Side-chain replacements in a minibinder against a bacterial DUF2513 domain-containing protein

Target, the DUF2513 domain-containing protein: MKLDKDLVREILLAIEASDKTPDSWINLAIESHSKDEVSYHVMLLHEAGLIVAQDLCSMSDFDWRPQRLTIRGHEFLDTIRDREVWRLTKAGAEKAGGVSLAVMLEIGKAYGKQVLKDRLGIDLP

Starting binder: QSEAKEEIKALGDLFLAQAGDNYSEEQKEEIEETTEEYIEEAENDPDAVDKLLEFLREFLKKHQ

The two are predicted to dock like this:
Amino acid sequence: MKLDKDLVREILLAIEASDKTPDSWINLAIESHSKDEVSYHVMLLHEAGLIVAQDLCSMSDFDWRPQRLTIRGHEFLDTIRDREVWRLTKAGAEKAGGVSLAVMLEIGKAYGKQVLKDRLGIDLP
Amino acid sequence: QSEAKEEIKALGDLFLAQAGDNYSEEQKEEIEETTEEYIEEAENDPDAVDKLLEFLREFLKKHQ
């Protein structure tokens, strides 16, 4: 099962939008993606340290459920929420031949700084 | 549509992600509150994104 970068961003946005308490598990349903696809990406996001999630798998069911964003997860989402930054981050990750989520966070930081500087027209501290 | 609101939120969040470590919690709260005010104004003020940009420029200048 391949990494779907847009699904990663959708999951992060869905966790942020959840009204549940930070200690509650979230039942994500994302249109156009299977439960197994969503669970796979939740597992990867957890392994990358971007979310807190729980392995609720059984013998017959692959089930990963997010609970909340971590500090790094918030940082990543706040950077890639901007659609220009997200576009550049995806393109940079593709050009590098496929990268881990942790490396994508660093790519996003670099493009985030560039885009922000361009919009403000001044150097950031 | 809410494209302007999304853009305003993304700009405020991007600023905090890139520069927020340079500011106190009170200063970060000011940026967050101002961003939310412009999100609310976006349907009635076509210049809301540009106003947030100017606020952030002045914020950088004021708090160097």

The site is mostly helical. One stretch of the target carries the charged D78, R81, D82 and R83, along with T79 and V85. Another runs from K109 to P125 and mixes basic side chains with the nonpolar L116, L120 and I122. Binder helix 1 meets both stretches, while binder helix 3 lies against the target from R119 onward.

Every structure and binding effect described here is computed, and nothing has been measured. Each candidate is made from the best design so far, called the template, and compared with it. Replacements are always in the binder.

Candidate 1. Incorporating L53->Q is predicted to reduce affinity. The leucine, in helix 3, rests against target R119, whereas glutamine only grazes R119 and L120. Binder L56 picks up target L120, but binder L60 loses target P125. An arginine has a hydrocarbon stem beneath its charged tip, and leucine probably suits that surface better than an amide does.

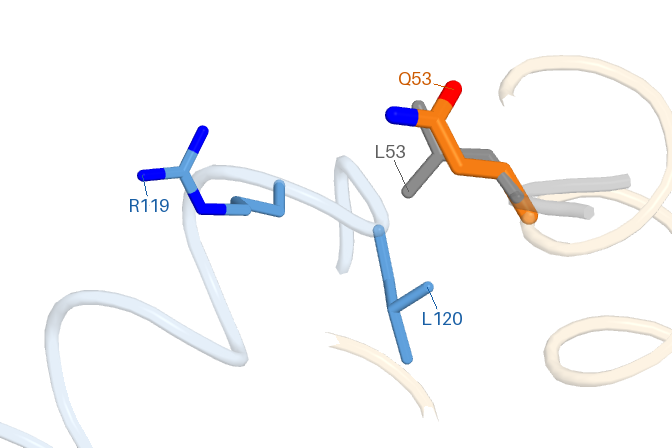
L53->Q beside target R119 and L120, with the old side chain in gray, the new one in orange and target residues in blue. Here and below, any dashes link polar atoms that lie close in one sampled model; some don't hold up in repeat predictions, and the text doesn't count them.

Candidate 2. What D13->K produces is tighter predicted binding. The aspartate, in helix 1, forms a salt bridge with target R81 but also sits close to the negative charge of target D78. Lysine gives up the bridge and keeps the contact with D78, which suggests that relieving the repulsion is worth more than the lost pairing. Binder Q18 also moves its hydrogen bond from the backbone of target K109 to target T79. This candidate becomes the template.

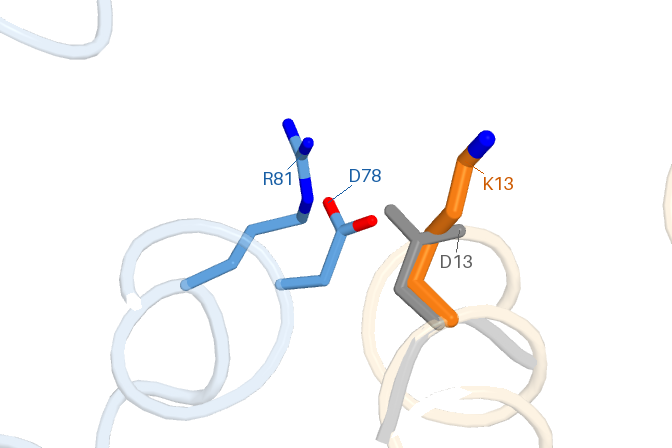
D13->K with target D78 and R81.

Candidate 3. Relative to the template, K9->T/Q18->D weakens the modelled association. In helix 1, the short threonine nearly loses touch with target R81, which the lysine lies against despite their like charges. Aspartate at 18 gains a salt bridge with target K113 but loses the hydrogen bond to T79 and the contact with G112. The new bridge apparently does not cover the losses, though neither replacement can be blamed alone.

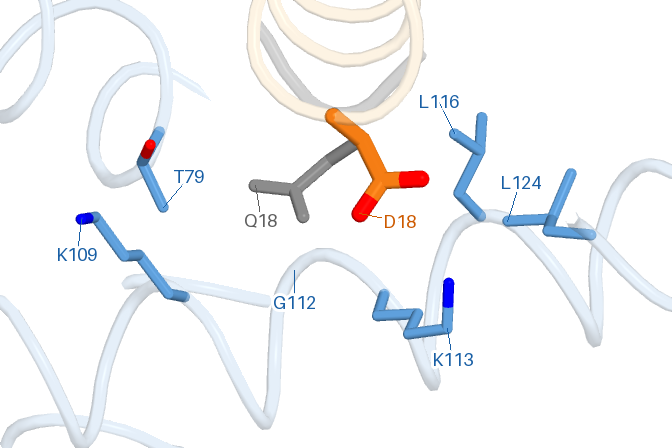
Q18->D among target T79, G112, K113 and L116.

Candidate 4. For A10->N, the computed call is no real difference. The alanine, in helix 1, touches target R81 and D82, and asparagine keeps only R81. Binder K13 takes over from binder K9 against that arginine, and binder Q18 gains a hydrogen bond to the backbone of target K113. Gains and losses may roughly cancel, and the template keeps A10.

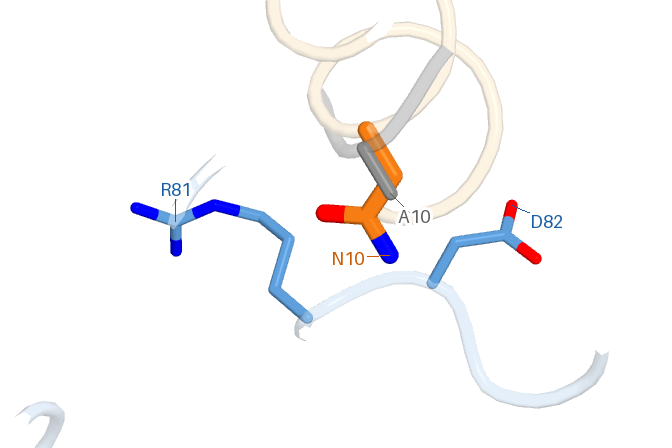
A10->N next to target R81 and D82.

Candidate 5. Incorporating Q18->Y is expected to lower affinity. Glutamine hydrogen-bonds to target T79 and fits against G112, K113 and L116, and of these tyrosine retains only K113. Binder L14 also loses its contact with target T79. The rigid ring seems unable to settle where the flexible glutamine does.

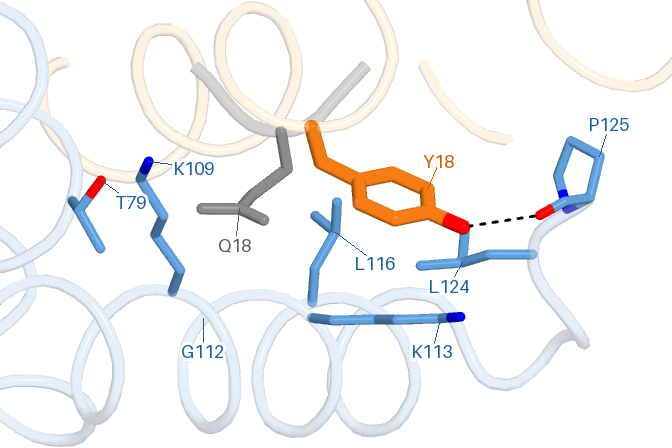
Q18->Y with target T79, G112, K113 and L116.

Candidate 6. What L11->A produces is weaker predicted binding. This helix 1 leucine only brushes target L116 and R119, and alanine still brushes R119, so the contacts do little to explain the result. The leucine may help support the binder's own fold.

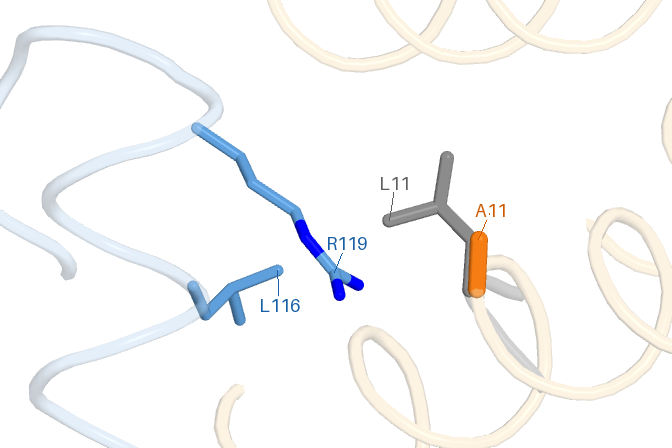
L11->A near target L116 and R119.

Candidate 7. Relative to the template, L14->P/L53->F greatly weakens the predicted association, and the binder can no longer be placed reliably on the target. In the template, binder L14 reaches across to target T79, V85, G112 and L116, while binder L53 meets target R119. Proline lacks the backbone NH that a helix needs, so disruption of helix 1 is a plausible cause, but the phenylalanine may contribute too.

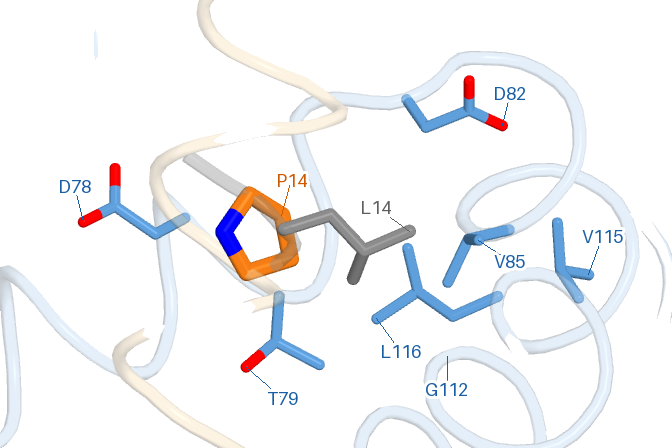
L14->P among target T79, V85, G112 and L116.

Candidate 8. For R57->L, the computed call is much worse. From helix 3, the arginine hydrogen-bonds to the backbone of target R119 and L120 and leans on L120. Leucine touches target L120 and I122, but its side chain cannot donate a hydrogen bond. Backbone carbonyls near the end of a helix often lack partners, and nonpolar contact appears to be a poor substitute for satisfying them.

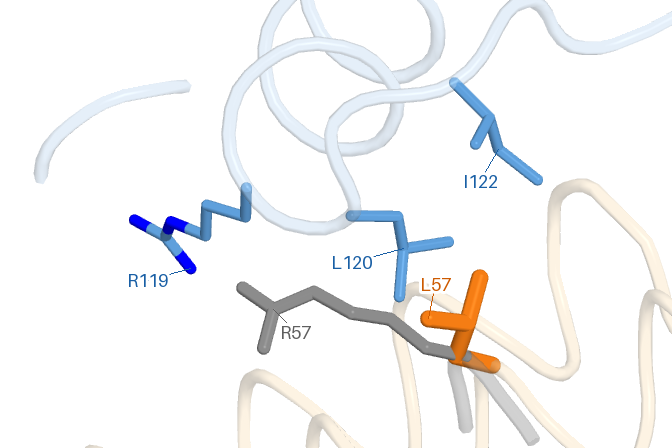
R57->L with target R119, L120 and I122.

Candidate 9. Incorporating N22->H/L56->V is predicted to boost affinity. At the end of helix 1, histidine settles against target P125, which the template's asparagine hardly reaches. In helix 3, valine likewise firms up a marginal contact with target L120. Binder A19 and Y23 also close on target P125, and binder F15 trades target L120 for L124. Better enclosure of this end of the target probably explains the gain, though the credit cannot be divided. Both replacements enter the template.

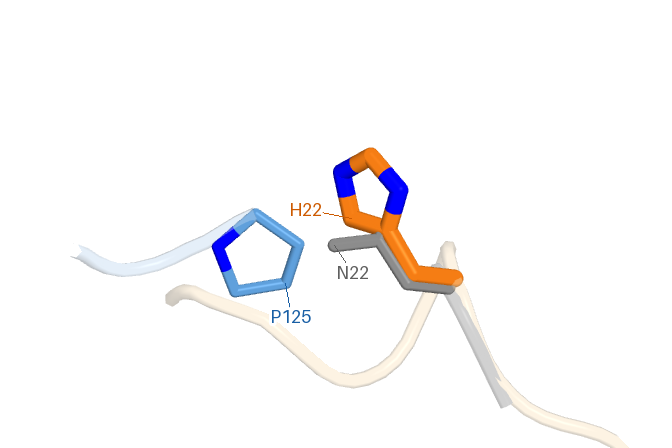
N22->H beside target P125.

Candidate 10. What K9->R/Q18->F produces is far weaker modelled binding. In the current template, binder K9 forms a salt bridge with target E16, and arginine loses it while staying against R81. Phenylalanine at 18 touches target T79, K109, G112 and K113, but gives up the hydrogen bond to T79 and the contact with L116. Binder Y23 also leaves target P125. Either replacement, or both, could be responsible.

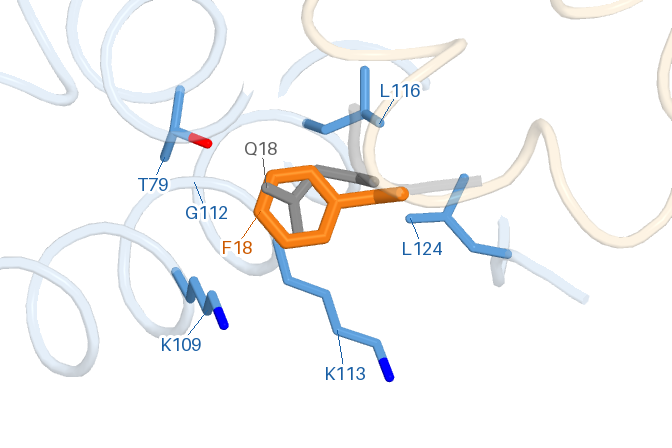
Q18->F among target T79, K109, G112, K113 and L116.

Candidate 11. Relative to the template, Q18->I strengthens the predicted association. Isoleucine keeps the contacts with target G112, K113 and L116 and adds K109, although the hydrogen bond to T79 goes and binder F15 loses target L124. A glycine, a leucine and the stems of two lysines make a largely nonpolar surface, which a compact hydrophobic side chain probably suits better than an amide. I18 joins the template.

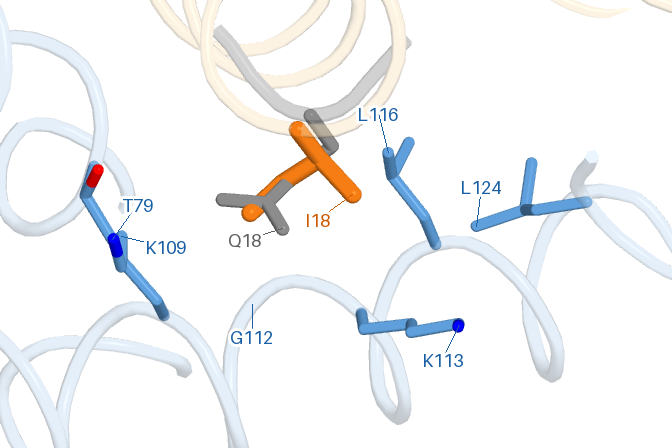
Q18->I among target T79, K109, G112, K113 and L116.

Candidate 12. For A10->N, now on the newer template, the computed call is worse. Asparagine touches target R81 and D82 as alanine does, but binder K9 comes away from target R81 and binder L14 from target V85. The larger residue may be displacing its neighbours. Note that a replacement tolerated on one template can carry a cost on another.

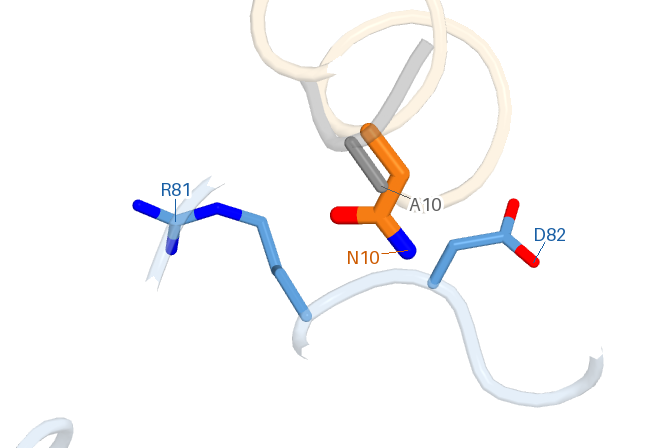
A10->N with target R81 and D82.

Candidate 13. Incorporating F15->I is predicted to reduce affinity sharply. Both side chains reach target L116 from helix 1, and the losses appear elsewhere: binder A19 and Y23 leave target P125, and binder R57 leaves target I122. The ring may act as a brace that holds these residues against the end of the target chain.

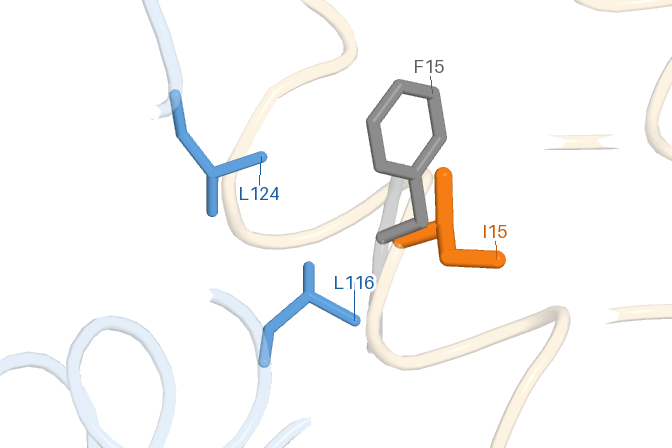
F15->I near target L116 and L124.

Candidate 14. What A10->H produces is weaker computed binding. Histidine keeps target R81 but loses D82. Binder K13 replaces binder K9 against R81, bringing its own positive charge close, and binder Y23 loses target P125. Crowding at position 10 is again a reasonable reading.

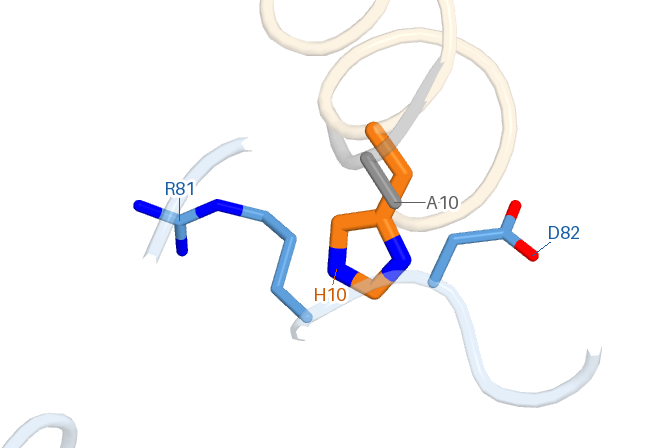
A10->H next to target R81 and D82.

Candidate 15. Relative to the template, A10->V weakens the modelled association. Valine preserves the contacts with target R81 and D82, yet the same exchange of binder lysines occurs at R81, and binder D21 approaches the like charge of target E75. Since polar and nonpolar replacements both fall short, size probably matters more here than polarity.

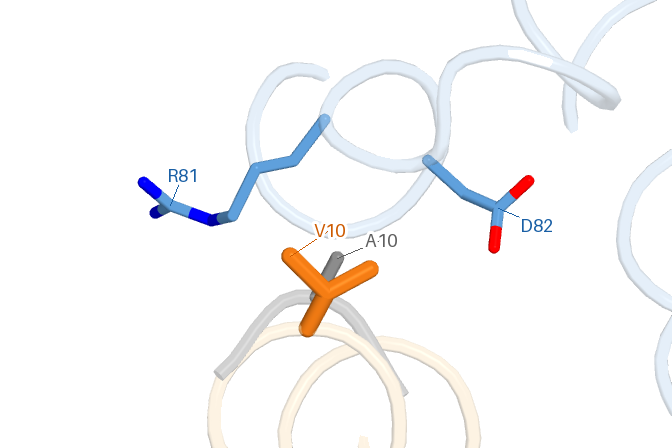
A10->V beside target R81 and D82.

Candidate 16. For I18->A, the computed call is much worse. Isoleucine covers target K109, G112, K113 and L116, whereas alanine merely skims K113, L116 and L124. Binder F15 regains target L124 without making up the difference. Alanine is comfortable in helices, so the loss most likely reflects unfilled space at the interface.

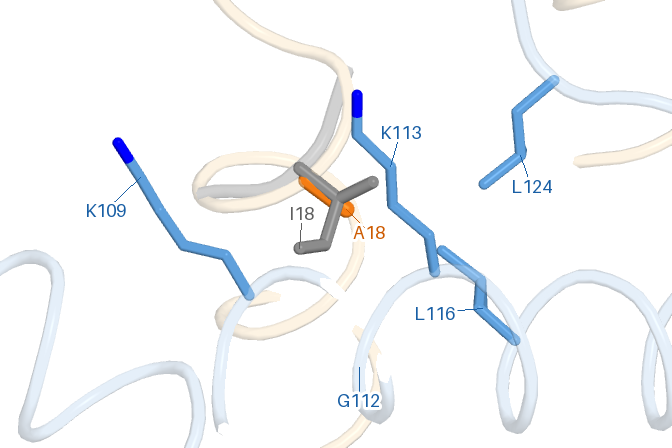
I18->A with target K109, G112, K113, L116 and L124.

Candidate 17. Incorporating K13->N/H22->I is expected to cut affinity severely. It removes both the lysine that meets target D78 and the histidine that meets target P125. No trustworthy arrangement of the complex emerges, so the new contacts cannot be read and the two effects cannot be separated.

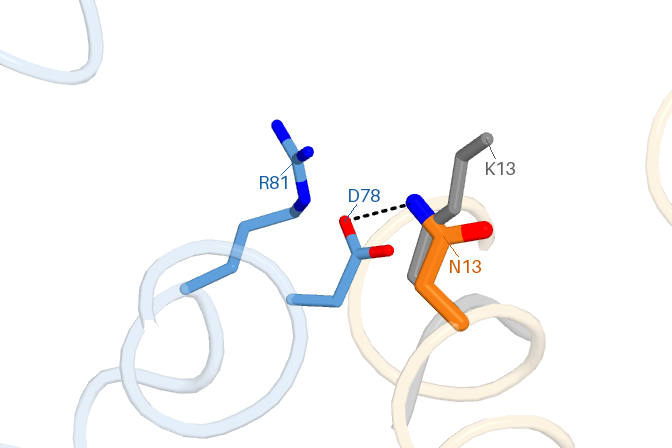
K13->N with target D78 and R81.

Candidate 18. What I18->P produces is far weaker predicted binding, with no dependable placement of the binder. Proline removes the side chain that covers target K109, G112, K113 and L116, and it probably distorts helix 1 as well.

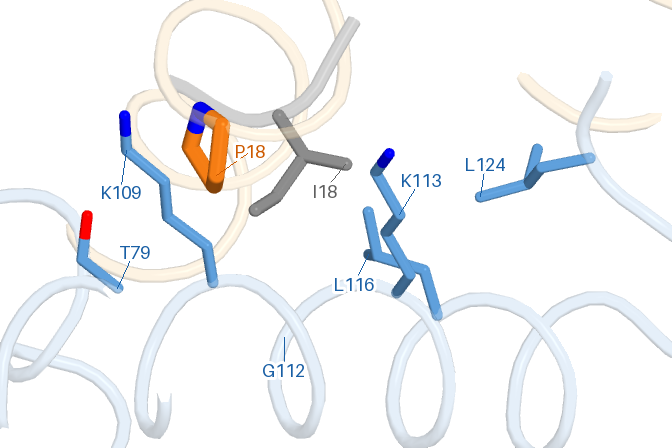
I18->P among target K109, G112, K113 and L116.

The best design overall is candidate 11, which carries D13->K/Q18->I/N22->H/L56->V. It is predicted to bind far better than the starting binder, and its interface is modelled with confidence.

Final binder: QSEAKEEIKALGKLFLAIAGDHYSEEQKEEIEETTEEYIEEAENDPDAVDKLLEFVREFLKKHQ

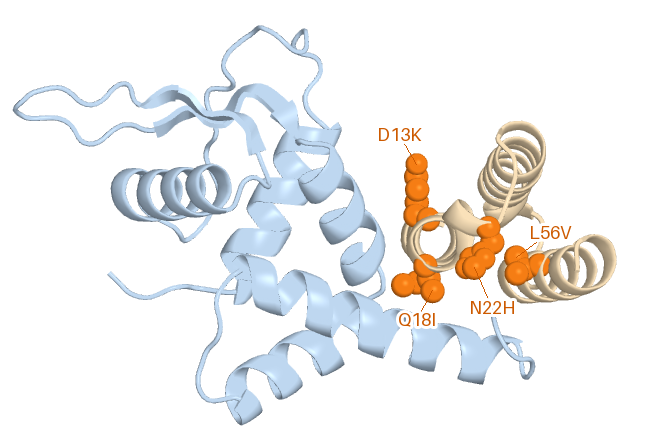
The whole final complex, with the target in pale blue, the binder in pale orange and the side chains that differ from the start as orange spheres.

The predictions favor a nonpolar centre on binder helix 1. L14 spans target T79, V85, G112 and L116, and position 15 does better with phenylalanine than with isoleucine. Position 18 is best served by a medium-sized aliphatic side chain against target K109, G112, K113 and L116. Toward the charged stretch, the preference is for a small alanine at binder position 10 and for lysine over aspartate at 13, opposite target D78. Binder E6 and K9 supply salt bridges to target R83 and E16, though neither is tested alone.

At the other end of the site, the predictions favor binder L53 against target R119, and binder R57 donating hydrogen bonds to the backbone of target R119 and L120. Binder H22 and V56, supported only as a pair, cover target P125 and L120. The changes to avoid in the binder are added bulk at 10, trimming L11 to alanine, a tiny or aromatic residue at 18, loss of the hydrogen-bond donor at 57, and proline within helix 1.